# Mutating a minibinder against an L,D-TPase domain protein

The target is an L,D-TPase catalytic domain-containing protein from Bacteroidota.

Target sequence: MKLYSKFVFLTCSLAVIACNQPNNTKNEKPDPAEQRRIDSLETVKKAEEEAKKKPRTSEDIKLSKDLAYDKHTLEESYPYKDTNRVFQLDKIKEKLALVENFQRAPASYVVLQNHKNKNQEAPLVKKYKRNEYTRISDTLGNERYQSAPLYALGETERPSIYGRDGFLAKLRSSDTIPMVKIEGVSFEGTWETPKRYVKTIGDSVNFHHVVFVDVTNQNILTAERTGDCEWAIRSMNPATTGRHKPPYAQETPAGLYVVQEKKTKMYYYKDGTTNIEGYAPYASRFTNGAYVHGVPVNNPKGAIIEYSWSLGTTPRSHMCVRNASSHAKFVFDWAKKFNALVIVIE

Starting binder: MLNFHQTLMKFQIIFESNKMTDEEKEEFNKHLYDLFYGKNPKKELEKLLKFLRKFVIVSGYSLSLDESGNNFPLTLYIYDKKSGKNYTFPMKR

Co-folded model of the target and the binder:
């Protein structure tokens, strides 16, 4: 008994008007007025194609606060001693425009890897120098140590530049051939490099989670893509980065890196021993031995320390990015391996 | 009004003028953190003031109680003999 009520159609269904435009006009000889109309339409079509080719700029980026972590949150401008520090939102938008641009078309992505030279020390580049740490680098300042060698197309003798551990690129050949062809994202140009340095991420990844580290203002900002050129600020916190102090401490290197590795506790050792001196909690590695992590605990069995007097002051680490331990945990959970970026700005 | 981090960052001036050691800076950080995030801010304020008086003159403070007895907003008035300057730290949780 009963029934029936399946007849509640909404005849307000969207009418899909299929305006398919086959190639049906090429054979006729139009009169002069029709030819002017055709020429005008072709002009508009060309302008539309050129507009689609324009790169995104910082002005195209809509960046708005929608926090997912709200402890120790900083304003865009905030006091530091008797002056102010800032989040450089214009630089952040500039980098987000680059992140939009490299992902506009489908691509297969790779990351360069050579942490601790595990994939072999790279050969000398054609033009090299020694830096203040007595290490070899290319003329762009990329160190040979822990880098992949990048060869000009067809070159077999010497690489031209280095690609740092953690650099992102697009795959432009098979990834199973001895010399893989890649187009830089973190670096400029199209190069070949031995396959042992190339970790394939694939064609189904989207870089919608970006960690910004500002070495000038000593702060950290996390941004998440919510739509076309639309990004949400998920956190705004203080951070402490690597200092320039040869021969030991290195600056956190500027650039665009892939999050490569996670360690719940990143242990560090007493010099030249296997004795663990302490740990840094919730560590996310992005290049070489550089991690985003919490406050170091100089006791391997010590409880997690949430905050230090030195966070957001001046560069103090050997290369890593220190932040409040709860914020490092947020980054650890939010910025997934091979699916998130760390961008270090000046 | 200053949150925890902003208070700590403005206090860097006093760290410098008084040549505070890293251990003393970390002790200040611990007291200030417990003042902002601890269960009993009045008790934590007393500990902070005892520590601060080793370095500066606390000229005064003003303190409000909320209905739970938590003491915020809090304003500290500090005279720093080393720099000859007065500082005001209006704080909120």
């Amino acid at each position: 008994m009963k029934l029936y009520s399946k007849f509640v159609f909404l005849t307000c269904s969207l009418a899909v008007i299929a305006c398919n435009q086959p190639n049906n006009t090429k054979n006729e000889k139009p009169d002069p007025a029709e030819q002017r109309r055709i020429d005008s339409l072709e002009t508009v079509k060309k302008a539309e194609e050129e507009a689609k080719k324009k790169p995104r700029t910082s002005e195209d980026i809509k960046l708005s606060k929608d926090l997912a972590y709200d402890k120790h949150t900083l304003e865009e401008s905030y006091p530091y001693k008797d002056t102010n520090r800032v989040f450089q939102l214009d630089k952040i938008k500039e980098k987000l425009a680059l992140v939009e641009n490299f992902q506009r078309a489908p691509a297969s992505y790779v990351v360069l890897q050579n942490h601790k030279n595990k994939n072999q020390e790279a050969p000398l580049v054609k033009k090299y120098k020694r830096n203040e740490y007595t290490r070899i680098s290319d003329t762009l300042g990329n160190e040979r140590y822990q880098s992949a060698p990048l060869y000009a197309l067809g070159e077999t003798e010497r690489p031209s530049i280095y690609g740092r551990d953690g650099f992102l690129a697009k795959l432009r050949s098979s990834d199973t051939i001895p010399m893989v062809k890649i187009e830089g994202v973190s670096f400029e140009g199209t190069w070949e490099t031995p396959k042992r340095y190339v970790k394939t991420i694939g064609d189904s990844v989207n870089f919608h989670h970006v960690v910004f580290v500002d070495v000038t203002n000593q702060n950290i900002l996390t941004a998440e893509r919510t739509g076309d050129c639309e990004w949400a600020i998920r956190s705004m916190n203080p951070a402490t980065t690597g200092r320039h102090k040869p021969p030991y401490a290195q600056e956190t290197p500027a650039g665009l890196y892939v999050v490569q590795e996670k360690k719940t506790k990143m242990y560090y050792y007493k010099d030249g021993t296997t004795n663990i001196e302490g740990y840094a909690p919730y560590a996310s590695r992005f290049t070489n031995g550089a991690y985003v992590h919490g406050v170091p605990v100089n006791n391997p069995k010590g409880a997690i320390i949430e905050y230090s007097w030195s966070l957001g002051t001046t560069p103090r680490s050997h290369m890593c990015v220190r932040n409040a331990s709860s914020h490092a945990k947020f980054v650890f959970d939010w910025a997934k391996k091979f699916n998130a970026l760390v961008i270090v700005i000046e | 009004m200053l949150n925890f981090h902003q208070t700590l960052m403005k206090f860097q001036i006093i760290f410098e003028s008084n040549k505070m050691t890293d251990e003393e800076k970390e002790e200040f950080n611990k007291h200030l953190y417990d003042l902002f995030y601890g269960k009993n801010p009045k008790k934590e304020l007393e500990k902070l003031l005892k520590f601060l008086r080793k370095f500066v003159i606390v000229s005064g403070y003003s303190l409000s109680l909320d209905e739970s007895g938590n003491n915020f907003p809090l304003t500290l008035y500090i005279y720093d003999k080393k720099s000859g300057k007065n500082y005001t730290f209006p704080m909120k949780r």

All structures and effects on binding here are computed predictions, not measurements.

## L8K

How does L8K compare with the starting binder, our first incumbent, in predicted affinity?

Prediction: It falls far short. Binder Leu8, in helix 1, rests against target Tyr307 and Trp309, whereas the mutant cannot be placed reliably. A charged side chain probably suits this aromatic patch poorly.

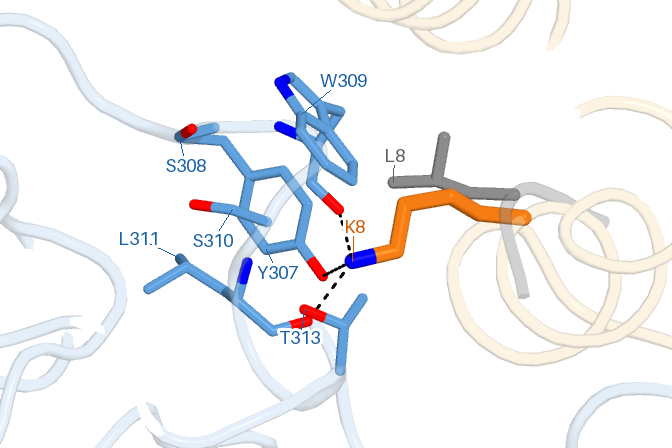
L8K near target Tyr307 and Trp309, with the old side chain gray, the new one orange and target residues blue. Throughout, dashed lines are the polar contacts of just the one model drawn; the description keeps to bonds found in a majority of the models.

## E26D/Y33F

Is E26D/Y33F expected to make the binder stickier?

Prediction: No, less sticky. In binder helix 2, Glu26 hydrogen-bonds to target Ser308 and the Trp309 backbone; the shorter Asp26 bonds only to Trp309. Binder Phe33 still touches target Glu306 and Tyr307, but loses tyrosine's hydrogen bond to Lys71. Either loss could matter.

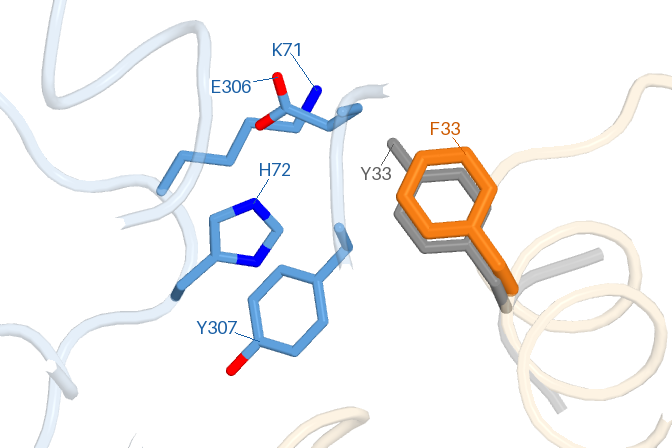
Y33F beside target Lys71, His72, Glu306 and Tyr307.

## I13L

Is modelled binding increased, decreased or unchanged by I13L?

Prediction: Increased, and this mutant becomes the incumbent. Isoleucine and leucine at this helix 1 position both lie against target Lys81 and Asp82, so these contacts do not explain the gain.

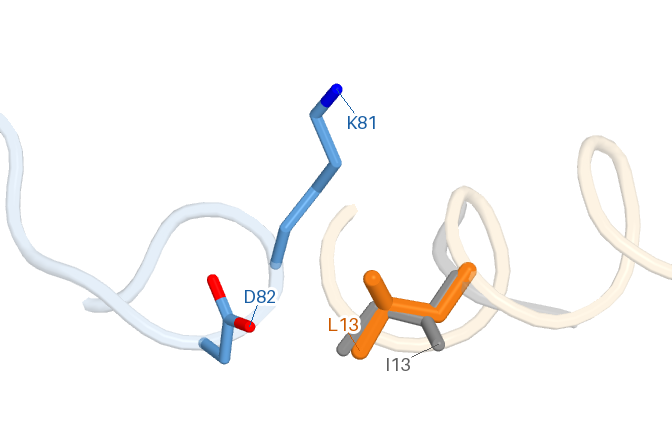
I13L beside target Lys81 and Asp82.

## F4Y/L8H/K25T

Where does F4Y/L8H/K25T stand against the incumbent in computed affinity?

Prediction: Far below it. Binder Phe4 normally touches target Tyr307, binder Lys25 touches target Trp309, and binder Leu8 meets both. The mutant has no dependable placement. Added polarity at position 8 may hurt, as with L8K, but the mutations' effects cannot be separated.

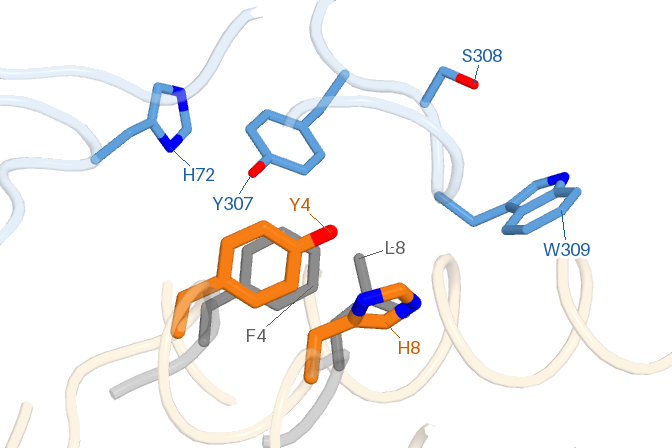
L8H and F4Y near target His72, Tyr307 and Trp309.

## E16D/K25L/E26K

Does E16D/K25L/E26K make the modelled binder stickier?

Prediction: No, much less sticky. In the incumbent, binder Glu16 forms a salt bridge with target Lys81, while binder Lys25 and Glu26 both meet target Trp309. No convincing bound arrangement emerges for the mutant. Shortening one acid, reversing the other's charge and replacing the lysine could each contribute.

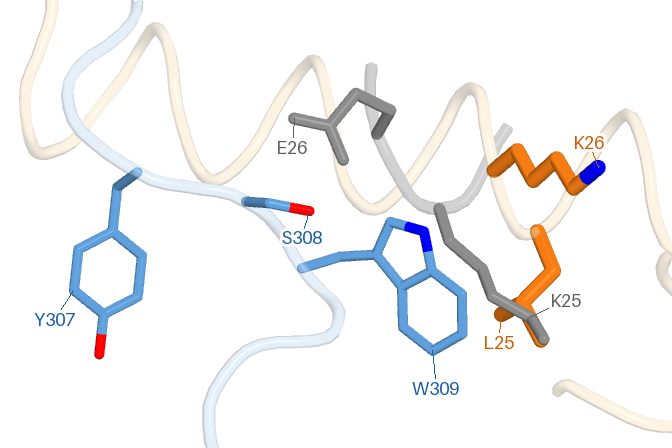
E26K and K25L, overlaid on the earlier design's pose, near target Tyr307, Ser308 and Trp309.

## L13R/K25Y

Does L13R/K25Y raise predicted binding, lower it or leave it unchanged?

Prediction: It lowers it sharply. Binder Leu13 sits against target Lys81 and Asp82, and binder Lys25 against target Trp309; how the mutant docks is uncertain. Arginine might be repelled by target Lys81, or tyrosine might crowd the tryptophan.

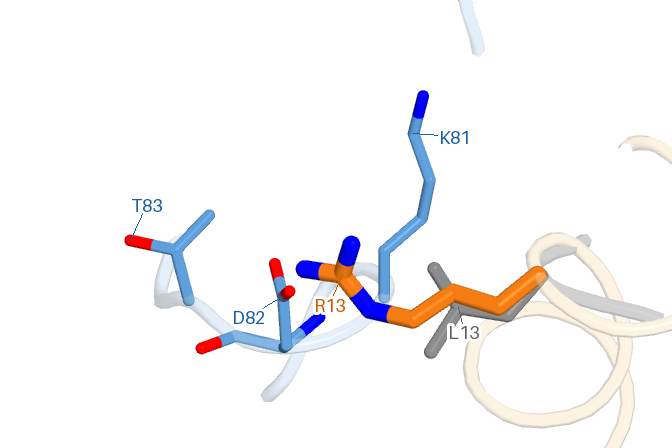
L13R, overlaid on the earlier design's pose, near target Lys81, Asp82 and Thr83.

## F4A

How does the expected affinity of F4A compare with the incumbent's?

Prediction: It falls short. The ring of binder Phe4, early in helix 1, leans on target Tyr307, while alanine makes no lasting contact. Binder Asn29 also loses a hydrogen bond to the target's Tyr307 backbone, suggesting that the ring helps seat helix 2.

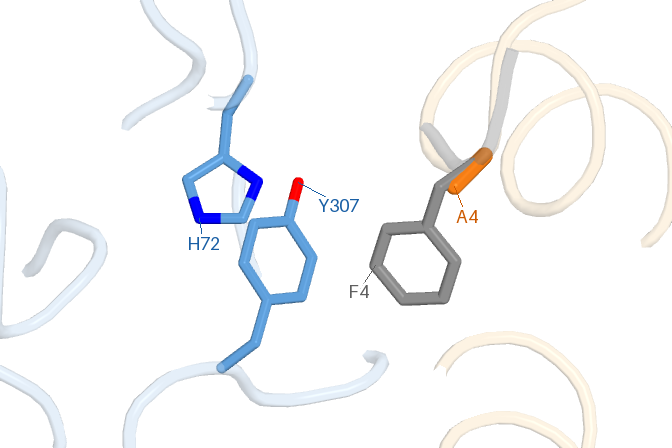
F4A near target His72 and Tyr307.

## F4G

Is the binder predicted to be stickier with F4G?

Prediction: No, far less sticky. Glycine gives up the same contacts as alanine, and binder Asn29 additionally parts from target Ser308. Glycine's flexibility may also loosen helix 1, which would fit the larger drop.

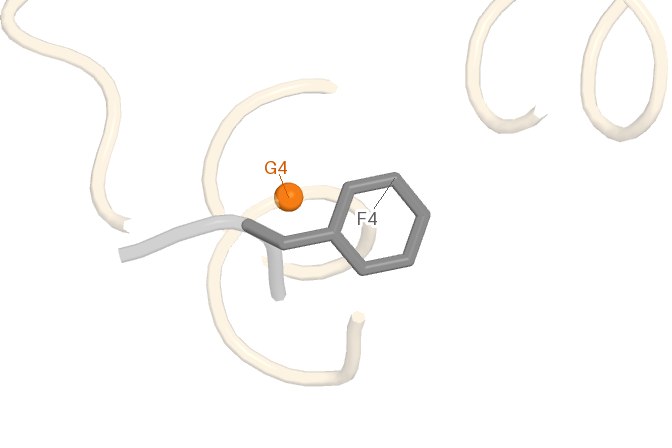
F4G, with the old binder overlaid on the new pose and no target residue near enough to draw.

## H5Q/M9Q/N29A

Is computed binding increased, decreased or unchanged with H5Q/M9Q/N29A?

Prediction: Decreased. Binder Gln5 preserves histidine's contacts with target Leu74, Pro238 and Tyr307. Binder Gln9 keeps the backbone pairing with target Lys81, but trades methionine's contact with Thr313 for a hydrogen bond to the Leu311 backbone. Binder Ala29 retains target Trp309 while losing Tyr307 and Ser308. Reduced packing at position 9 or 29 may be the cost.

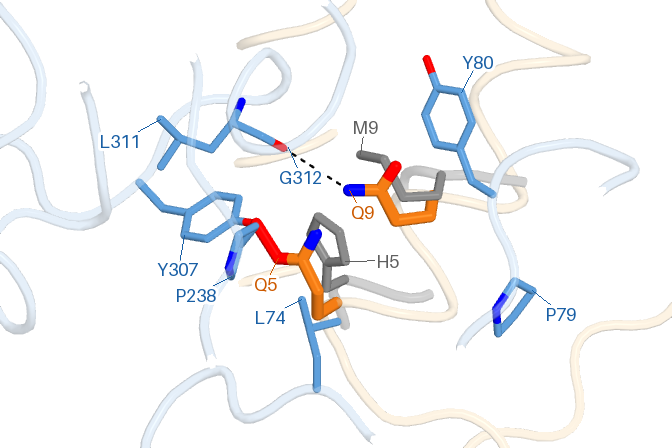
M9Q and H5Q among target Leu74, Tyr80, Pro238, Tyr307 and Leu311.

## N29P/Y33F

How does N29P/Y33F measure up to the incumbent in predicted affinity?

Prediction: It trails by a wide margin. Binder Pro29 touches only target Trp309, without asparagine's bond to the Tyr307 backbone. Binder Phe33 loses target Lys71 and Tyr307 and picks up His72. Proline probably also distorts helix 2, though it is not tested alone.

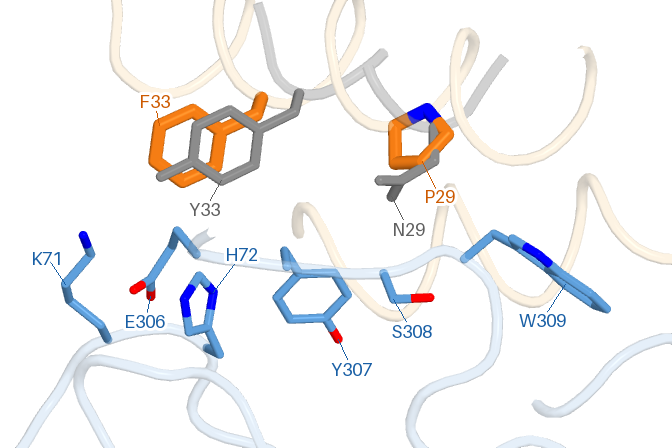
Y33F and N29P near target Lys71, His72, Tyr307 and Trp309.

## E16Q/E26K

Should we expect a stickier binder from E16Q/E26K?

Prediction: No, a less sticky one. At binder position 16, the salt bridge to target Lys81 becomes a hydrogen bond. Binder Lys26 only grazes target Trp309, losing glutamate's hydrogen bonds to that loop. Either acid, or both, may be worth keeping.

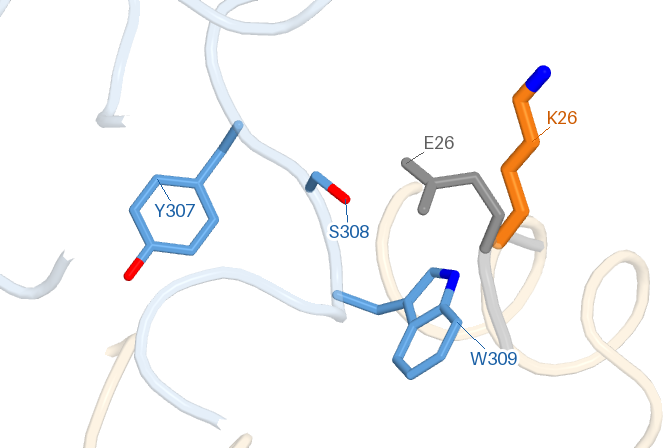
E26K beside target Tyr307, Ser308 and Trp309.

## Q6A/L63F

Does Q6A/L63F increase modelled binding, decrease it or leave it alone?

Prediction: It increases it, and both mutations join I13L in the incumbent. Binder Ala6 touches target Pro79 as glutamine does, and binder position 63, in strand 1, has no persistent target contact before or after. The contacts leave the gain unexplained; alanine may stabilize helix 1, or phenylalanine the fold.

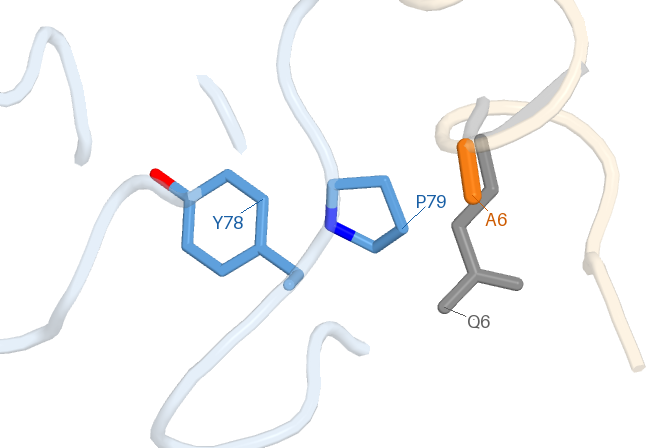
Q6A beside target Tyr78 and Pro79.

## E16R/N29S

How does E16R/N29S compare with the incumbent in computed affinity?

Prediction: It comes out weaker. Binder Arg16 puts a positive charge near target Lys81, probably turning attraction into repulsion. Binder Ser29 keeps target Trp309 but loses asparagine's contacts with Tyr307 and Ser308. Both changes could contribute.

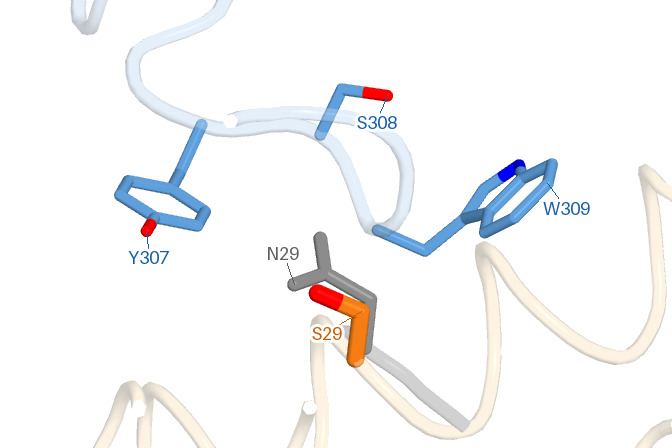
N29S beside target Tyr307, Ser308 and Trp309.

## Q12H

Does Q12H give a binder that is predicted to be stickier?

Prediction: No, about equally sticky, so the incumbent stays. Like glutamine, binder His12 in helix 1 touches target Lys81 and Thr313 and hydrogen-bonds to the Trp309 backbone. Binder His12 and Asp22 gain packing against that tryptophan while binder Phe15 loses it, so the changes may cancel.

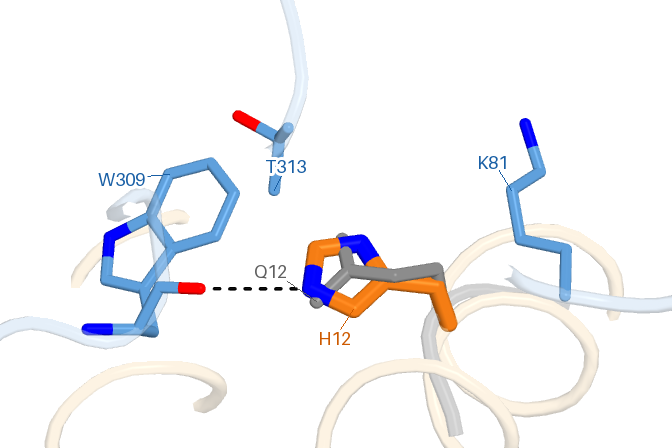
Q12H among target Lys81, Trp309 and Thr313.

## F4W/H5F

Where does the expected affinity of F4W/H5F lie relative to the incumbent's?

Prediction: Far lower. Binder Trp4 keeps target Tyr307 and adds His72. Binder Phe5 meets target Pro238 and Leu311, but loses histidine's contacts with Leu74 and Tyr78 and its hydrogen bond to Tyr307. Binder Gln12 and Asn29 also lose bonds to the target backbone, so the bulkier pair may unseat the helices.

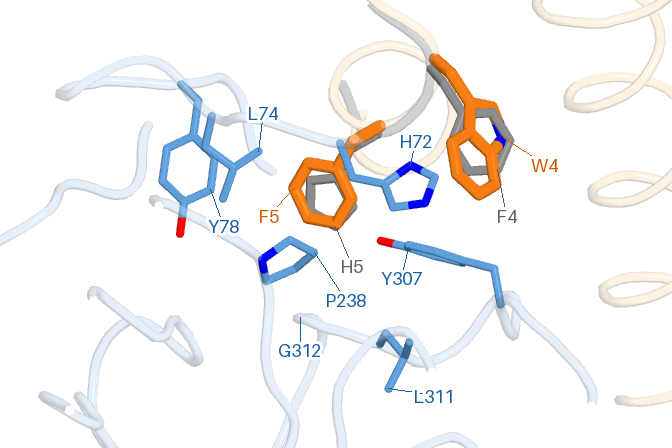
H5F and F4W among target His72, Leu74, Pro238, Tyr307 and Leu311.

## N29M/E44K/N70K

Is predicted binding increased, decreased or unchanged by N29M/E44K/N70K?

Prediction: Increased, making this mutant the incumbent. Binder Met29 gives up asparagine's hydrogen bond but lies along target Tyr307, Ser308 and Trp309. A long nonpolar side chain plausibly suits these rings. Binder positions 44, in helix 3, and 70, in a loop, make no stable target contact before or after, though their added positive charge could share the credit.

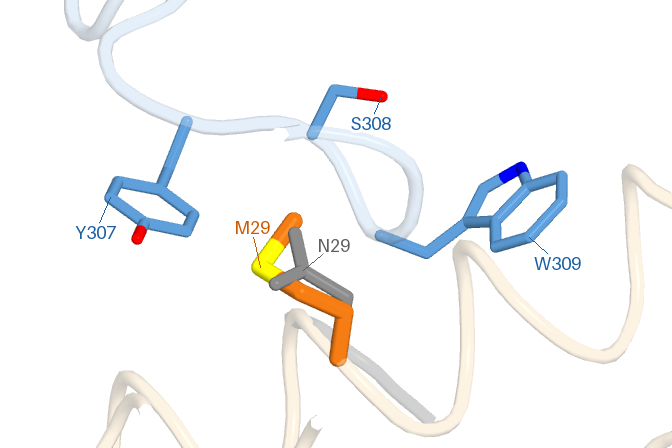
N29M beside target Tyr307, Ser308 and Trp309.

## What does this target want from a binder?

The best design carries Q6A/I13L/N29M/E44K/L63F/N70K. It is predicted to bind far better than the starting binder, through a confidently modelled interface.

Final sequence: MLNFHATLMKFQLIFESNKMTDEEKEEFMKHLYDLFYGKNPKKKLEKLLKFLRKFVIVSGYSFSLDESGKNFPLTLYIYDKKSGKNYTFPMKR

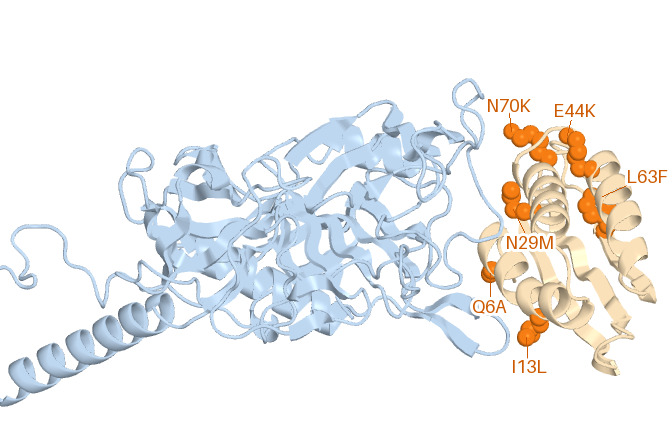
The final complex, with the target pale blue, the binder pale orange and side chains that differ from the start as orange spheres.

The predictions favor nonpolar cover for target Tyr307 and Trp309, supplied by binder Phe4, Leu8 and probably Met29. Beside target Lys81, they favor binder Leu13 and, apparently, the negative charge of Glu16. Binder position 12 accepts glutamine or histidine.

On evidence from combined mutations only, they also favor keeping binder Met9 against target Tyr80 and Thr313, and the hydrogen bonds from binder His5, Glu26 and Tyr33 to target Tyr307, Ser308 and Lys71, respectively.

The clearest things to avoid in the binder are a tiny residue at position 4 and lysine at 8. Less certainly, the predictions disfavor positive charge at 13, 16 or 26, a small residue or proline at 29, and larger rings at 4 and 5 together.